# Fitting a minibinder to a histidine phosphatase family protein

How can a small helical protein cover a surface where oily side chains lie among charged ones? It has to displace water without leaving buried polar groups short of partners. That is the problem facing a 66-residue minibinder against this target, a histidine phosphatase family protein from Bacillales.

Target sequence: MDKIFLLRHGMRLDLEDETYWRHYARRPDDTPLSANGIKQALETAEFIKDEGIKHIFASPFFRTLQTANIIAEKLDLKVNIEYGFMEQLAEIWFSAFPEIITQEEAFEIFSNINKDYKSFVMPKFPENISKVDVFERVGKTLEHVFEHYDEPVLIVGHGASVWETTRNLWEKGRATEYPPEEYNQKMCALHKFTFQDGKWELVKSTTDHLSYIDTWS

Starting binder: MNESFKSKLEEILRLIESGDPQDLEIARRFLIYLMYGFDLSEDELFSIASKFFSEEEVRKFRRALE

Co-folded model of the target and the binder:
């Protein structure tokens, strides 16, 4: 495998409507995309349609599945639901393992879920606040991906999980643990890695494909 | 019923009425996602919408879900 794309999910509804979402949501920790977030996912799908992506992995949260499914529809691909790419499960964010969309609900709502894929990693609650547990589990998940998939992949995750996946890729063949300063942390930011001379190079970290750019990241 | 939810339906209606196929797709997805996010049936959604919108406007929401 010589090409990997990392994508943070699109804009969250709860950040555009914080008080209302928290009081009335079915699952407060599983916020959907806003209309801006849906647009970002559609713009991303158009931007990457010709990159030769053959496999899509997504965190099981509603917002990451929404983002991934929009792209999967455009690319005529399926989404592999992989818990190894979940957000950090630290006690400062959650009181327990978060209540999220079930696989059965995901199969009903989304047209492009791969029903034959079995998640390789199942994270445990709680995780360390330092992100060491996230770094470890996304690293194991990446090893699984490299072992079983030779074609370009897209990984849809969150702020912490996309960052720790970036670190895992970057540190392969390097002494430093930090990617280049040009890392874009915005929602629906796209990161393109190519494998060159025994190491992963971050050749693009961008929001240039987006008409809406969040102010929270 | 909250003005914030009405505001989201107003946003969806503007997208439906823009005439842009991509905006209609955004509107349809957002409407479906609001129903799942707030645990609303179609009947509950249309009941809420009928309190703030005309019958013609509510029919636009119905068509978007079809």
């Amino acid at each position: 495998m010589d090409k990997i794309f990392l994508l943070r999910h699109g804009m969250r509804l709860d950040l555009e409507d914080e008080t209302y979402w928290r009081h009335y949501a079915r699952r407060p920790d599983d916020t959907p995309l806003s209309a801006n977030g849906i647009k970002q996912a559609l713009e991303t799908a158009e931007f990457i349609k010709d990159e030769g992506i053959k496999h899509i992995f997504a965190s099981p949260f509603f917002r990451t599945l929404q983002t991934a499914n929009i792209i999967a529809e455009k690319l005529d691909l399926k989404v592999n639901i992989e818990y190894g790419f979940m957000e950090q499960l630290a006690e400062i964010w959650f009181s327990a393992f978060p209540e999220i969309i079930t696989q059965e609900e995901a199969f009903e709502i989304f047209s492009n879920i791969n029903k034959d894929y079995k998640s390789f990693v199942m994270p445990k609650f709680p995780e360390n606040i330092s992100k060491v547990d996230v770094f470890e589990r996304v690293g194991k998940t990446l090893e699984h991906v490299f072992e079983h998939y030779d074609e370009p992949v897209l990984i849809v995750g969150h702020g912490a999980s996309v960052w720790e996946t970036t670190r895992n890729l970057w540190e392969k063949g390097r002494a430093t643990e930090y990617p280049p300063e040009e890392y874009n942390q915005k929602m629906c930011a796209l990161h393109k890695f190519t494998f060159q001379d025994g190491k992963w190079e971050l050749v693009k970290s961008t929001t240039d494909h987006l008409s809406y750019i969040d102010t929270w990241s | 019923m909250n003005e914030s939810f009405k505001s989201k339906l107003e946003e969806i209606l503007r997208l439906i009425e823009s005439g842009d196929p991509q905006d209609l797709e955004i509107a349809r997805r957002f409407l479906i996602y609001l129903m799942y996010g707030f645990d609303l049936s179609e009947d509950e959604l249309f009941s809420i919408a009928s309190k703030f919108f005309s019958e013609e406007e509510v029919r636009k929401f119905r068509r978007a879900l079809e």

All structures and binding effects here are computed, not measured. Mutations are always in the binder, and each variant is built from and compared with the working design, the best so far.

## Helix 2 and its neighbors

What is the predicted verdict on Tyr36Phe with Gly37Ala?

Favorable: modelled binding strengthens, and this becomes the working design. Without its hydroxyl, the ring at 36 keeps target Phe62 and Ile109 and adds Ile101 and Glu105. Ala37 retains the backbone hydrogen bond to target Arg26 and now meets Trp21 and Pro32. A less polar ring and a helix-favoring methyl group could both help; neither is tested alone.

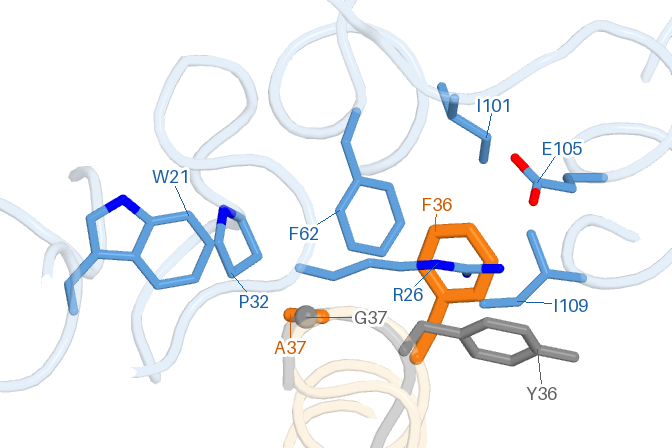
Tyr36Phe and Gly37Ala, old side chains gray and new orange, with target residues including Trp21, Phe62 and Ile101 in blue. The close-ups each come from a single predicted structure, whose polar contacts are dashed; the text follows the consensus of the predictions, so the two can differ.

Is predicted binding worse or better with Ile26Val and Ala37Gly?

Neither, so the working design stays. The shorter valine loses target Leu42, while glycine gives up target Trp21 and Pro32 but keeps the backbone bond. This hints that Phe36 matters more than Ala37 in the earlier gain.

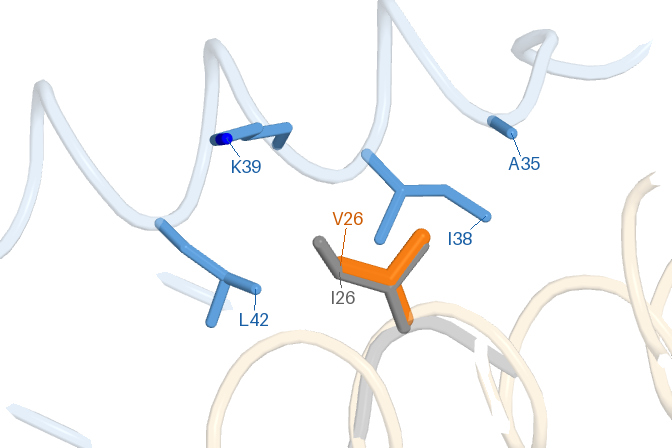
Ile26Val beside target Ala35, Ile38, Lys39 and Leu42.

Do Phe5Met and Arg29Tyr sacrifice modelled binding strength?

No, predicted strength is roughly preserved, though neither is adopted. Met5 still rests on target Tyr20. Tyr29 keeps target Ile38 and Ile70 and replaces the salt bridge to Glu73 with a hydrogen bond. Arginine and tyrosine both offer a nonpolar stretch with a polar tip, which may be enough here.

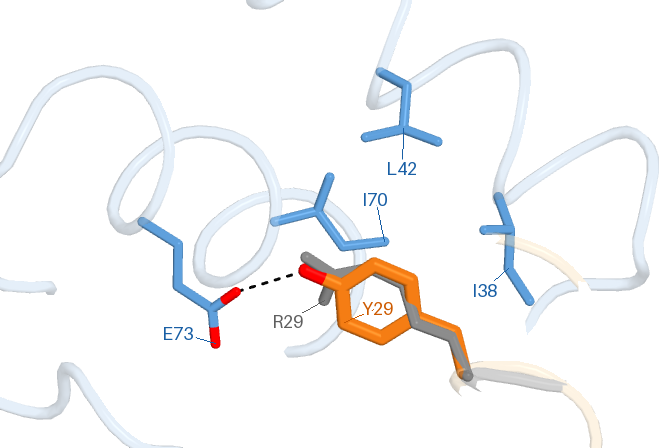
Arg29Tyr with target Ile38, Leu42, Ile70 and Glu73.

## Helix 1 and the aromatic patches

Does the Ser4Arg, Glu11Asp variant gain or lose computed affinity?

It loses predicted affinity and is set aside. Position 4 trades a hydrogen bond with target Asp17 for a salt bridge, and position 11 loses its faint contact with target Ala35. These contacts do not explain the loss, though an exposed salt bridge need not repay the cost of immobilizing arginine.

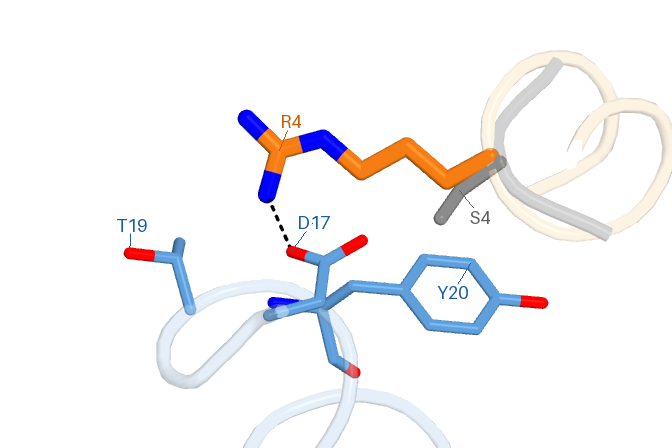
Ser4Arg near target Asp17, Thr19 and Tyr20.

What do Tyr33Leu and Phe36Tyr do to expected affinity?

They lower it sharply in the prediction and are dropped. Leu33 keeps target Ile38 and picks up Pro32 but abandons Phe62, Gln66 and Phe110; binder Phe30 also loses target Ile38. Tyr36 forms hydrogen bonds to target Arg27, Asp30 and the Ile101 backbone without rescuing the variant. Leucine probably underfills the space a ring occupied, although the restored hydroxyl at 36 may also cost something.

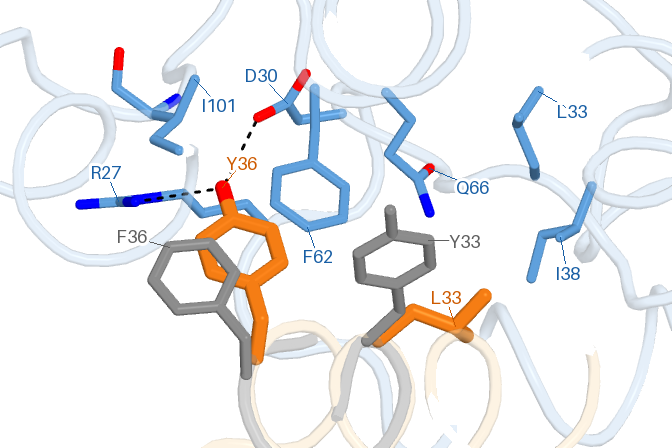
Tyr33Leu and Phe36Tyr among target Arg27, Asp30, Ile38, Phe62, Gln66 and Ile101.

What is the computed verdict on Phe36Leu with Phe38Glu?

Unfavorable: predicted binding is much weaker, and neither is kept. Leu36 loses target Ile101 and Glu105. Binder Phe38 lies against target Leu13, Tyr20, Trp21, Tyr24 and Ala25, whereas glutamate manages only contact with Tyr24 and a hydrogen bond to Tyr20. Putting a charge into this aromatic cluster is plausibly expensive.

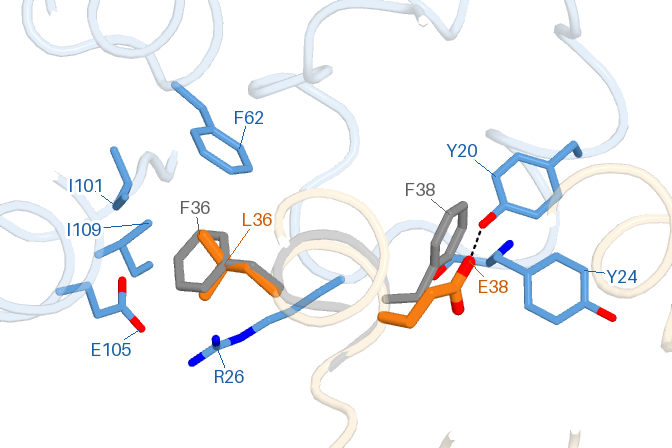
Phe36Leu and Phe38Glu with target Tyr20, Tyr24, Phe62 and Ile109.

## The charged rim and nearby packing

Is modelled binding worse or better with Lys8Thr and Glu25Asp?

It is about the same, and the working design stands. Thr8 gives up target Leu13 and a salt bridge to Asp17, while Asp25 only grazes target Leu42, which glutamate rested against. These contacts appear dispensable.

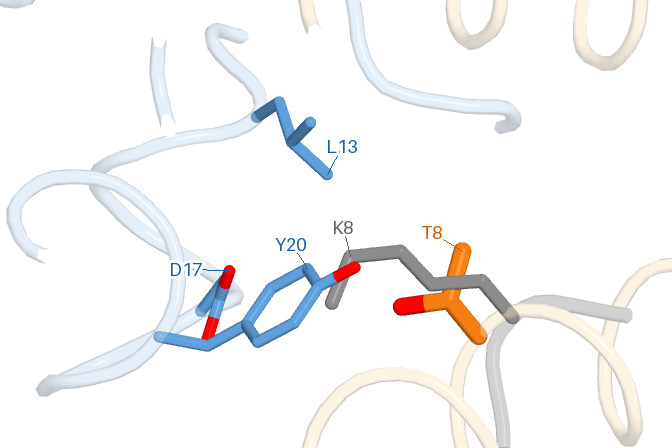
Lys8Thr near target Leu13, Asp17 and Tyr20.

Do Lys8Arg and Phe36Leu sacrifice predicted strength?

No, computed strength holds, with no gain to carry forward. Arg8 keeps the bridge to target Asp17 but leaves Leu13. Leu36 touches target Phe62, Ile101 and Glu105, losing Ile109. Since leucine seems acceptable here, Phe38Glu becomes the likelier cause of its variant's large loss.

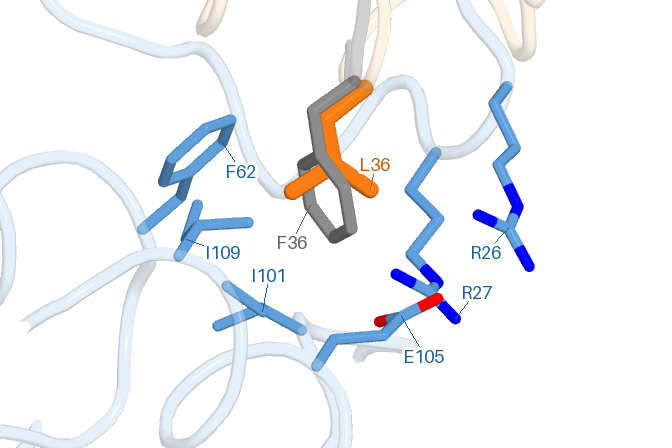
Phe36Leu beside target Phe62, Ile101, Glu105 and Ile109.

Does pairing Lys8Arg with Glu11Ala gain or lose modelled affinity?

The pair loses a great deal of predicted affinity and is discarded. This time Arg8 has no bridge to target Asp17 and merely brushes Leu13 and Glu16, while Ala11 has no lasting target contact. Lys8Arg was just tolerated, and both variants replacing Glu11 fare worse, so suspicion falls on position 11. Its slight contact with the target cannot explain why.

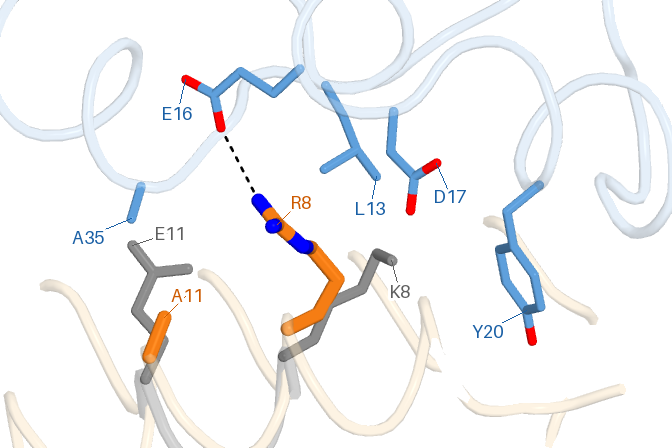
Lys8Arg and Glu11Ala with target Leu13, Glu16, Asp17 and Ala35.

## The flanks and the end of helix 2

What do Leu15Phe and Asp39His do to computed affinity?

They lower it in the model, so both are left behind. Phe15 settles against target Ala35, which leucine hardly reaches, and His39 still lies against target Arg26. Losing a negative charge near arginine could hurt, as could the added bulk at 15.

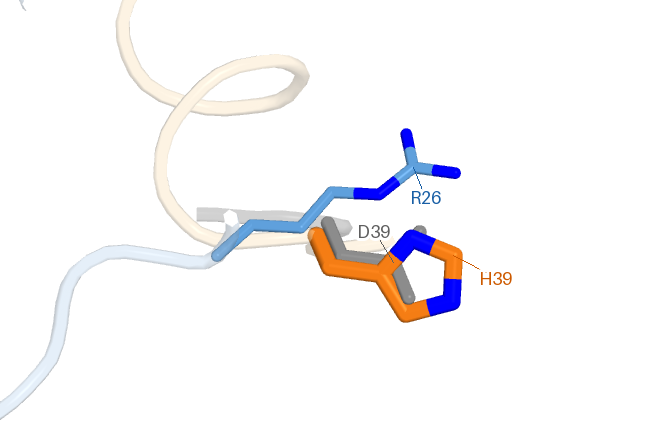
Asp39His beside target Arg26.

What is the predicted verdict on Leu15Phe with Phe38Met?

Unfavorable: modelled binding weakens, and the working design is unchanged. Phe15 again meets target Ala35. Met38 keeps the target's aromatic cluster but loses Leu13. A flexible chain may fit less well than a ring, yet Leu15Phe appears in both losing variants and could be responsible.

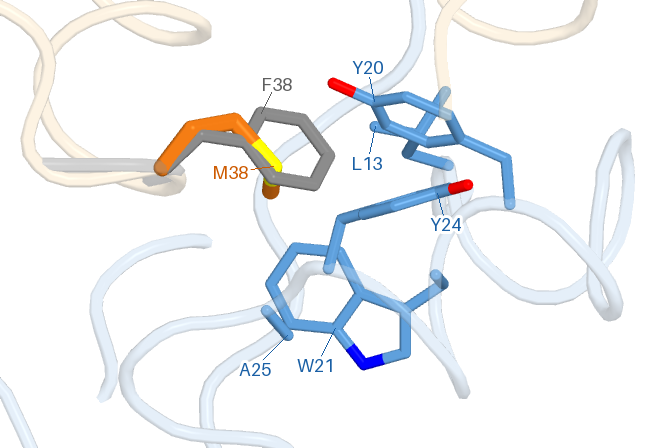
Phe38Met among target Leu13, Tyr20, Trp21, Tyr24 and Ala25.

Is expected binding worse or better with Ile32Ser and Leu34Val?

Neither, and the pair is not retained. Ser32 loses target Ile109, while Val34, like leucine, only skims target Leu13. Both positions seem peripheral to the interface.

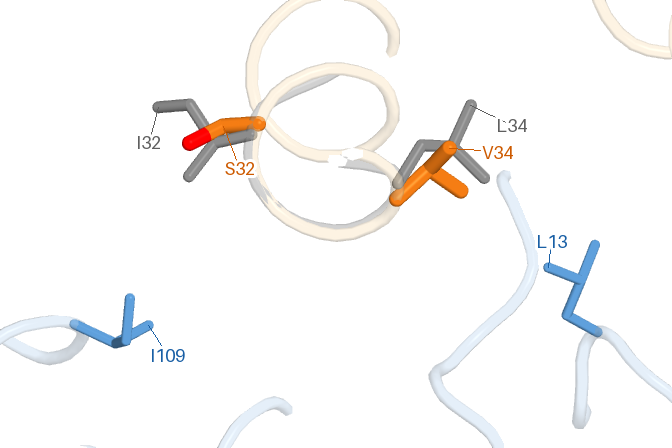
Ile32Ser and Leu34Val with target Leu13 and Ile109.

## The central face of helix 2

Do Leu15Asn and Tyr33Phe sacrifice computed strength?

No, predicted strength is about equal, so the working design remains. Asn15 loses a marginal contact with target Ala35. Phe33 keeps target Ile38, Phe62, Gln66 and Phe110, suggesting that the ring matters more than the hydroxyl.

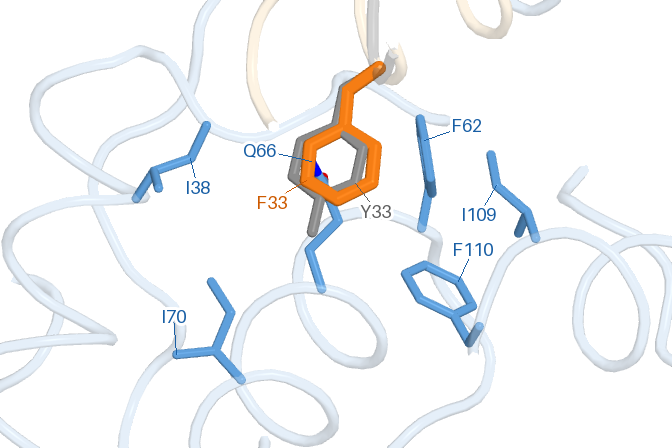
Tyr33Phe among target Ile38, Phe62, Gln66 and Phe110.

Does the Phe5Val, Ala37Pro variant gain or lose predicted affinity?

It loses modelled affinity and is not kept. Val5 still touches target Tyr20, and Pro37 keeps alanine's contacts while adding target Phe62, so the contacts offer no explanation. Proline may strain helix 2, or the smaller valine may cover Tyr20 less well.

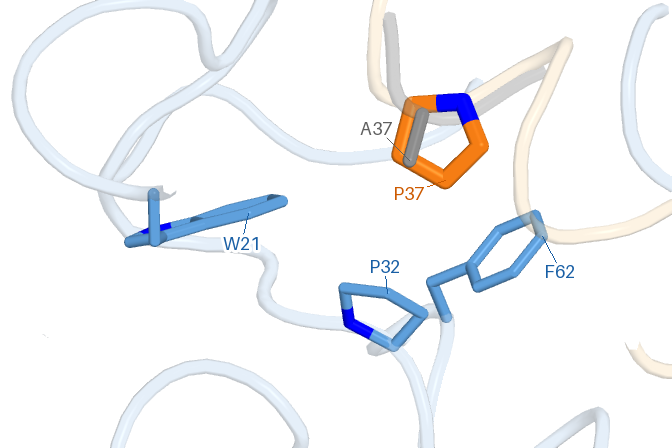
Ala37Pro beside target Trp21, Pro32 and Phe62.

What do Gln22Met and Tyr33Trp do to modelled affinity?

They raise predicted affinity, and both join the working design. Met22 rests on target Leu42, which glutamine scarcely reaches, while binder Glu25 loses that contact. Trp33 keeps all of tyrosine's partners and extends to target Ile70. Broader nonpolar coverage is a likely reason, but the credit cannot be divided.

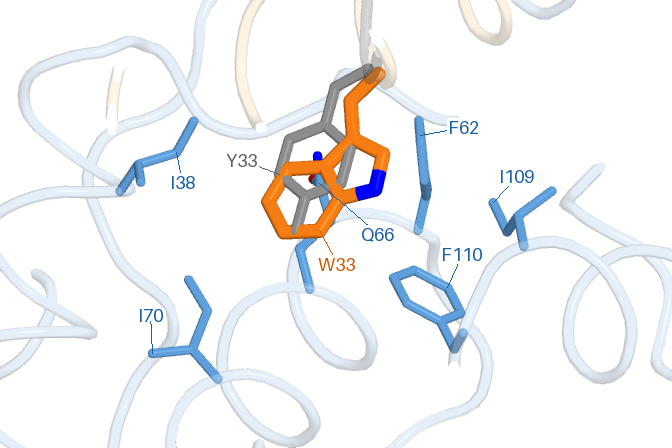
Tyr33Trp among target Ile38, Phe62, Gln66, Ile70 and Phe110.

What is the computed verdict on Ile26Val with Phe38Tyr?

Indifferent: predicted binding hardly changes, and neither is adopted. Val26 again loses target Leu42. Tyr38 keeps target Trp21, Tyr24 and Ala25 but loses Leu13 and Tyr20. A ring at 38 apparently serves even with a hydroxyl attached.

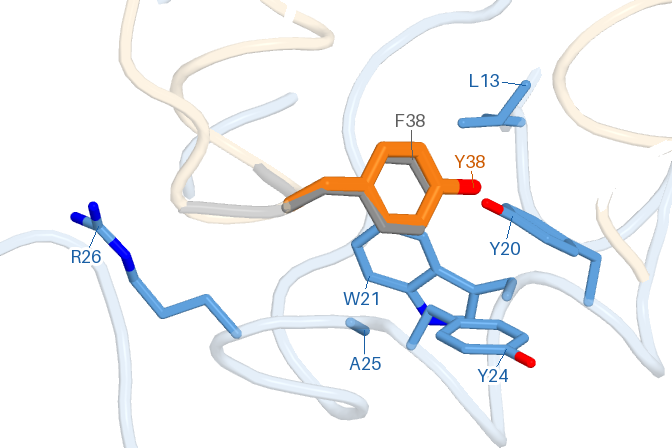
Phe38Tyr with target Leu13, Tyr20, Trp21, Tyr24 and Ala25.

## The whole interface

The best design carries Gln22Met, Tyr33Trp, Tyr36Phe and Gly37Ala. It is predicted to bind better than the start, with a confidently modelled interface.

Its sequence: MNESFKSKLEEILRLIESGDPMDLEIARRFLIWLMFAFDLSEDELFSIASKFFSEEEVRKFRRALE

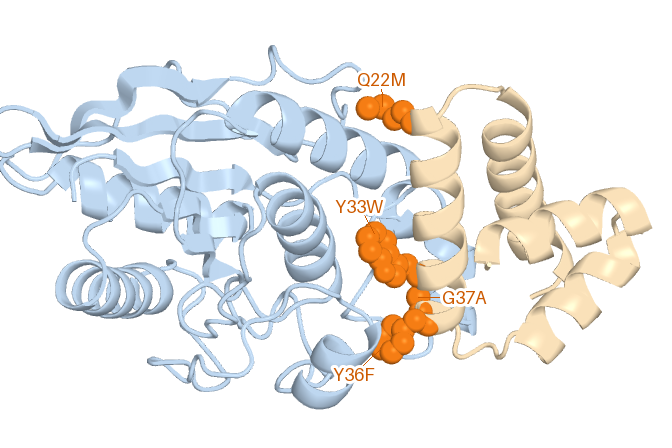
The final complex, target pale blue and binder pale orange, with side chains that differ from the start as orange spheres.

The predictions favor a broad nonpolar face on binder helix 2. Position 33 suits an aromatic ring, with tryptophan reaching target Ile38, Phe62, Gln66, Ile70 and Phe110, accompanied by binder Met22 on target Leu42. Position 36 suits phenylalanine or leucine against target Phe62 and Ile101, and position 38 suits phenylalanine or tyrosine beside target Trp21 and Tyr24. Between them, alanine or glycine at 37 makes the backbone bond to target Arg26.

Binder Ile26, Arg29 and the untested Phe30 complete the face around target Ile38, with valine tolerated at 26 and tyrosine at 29. Helix 1 covers target Leu13, Asp17 and Tyr20.

The predictions disfavor variants with leucine at 33, glutamate at 38, proline at 37, phenylalanine at 15 or a replacement for Glu11, though each warning rests on paired mutations. Overall, they reward filling the nonpolar patches more than adding hydrogen bonds or salt bridges.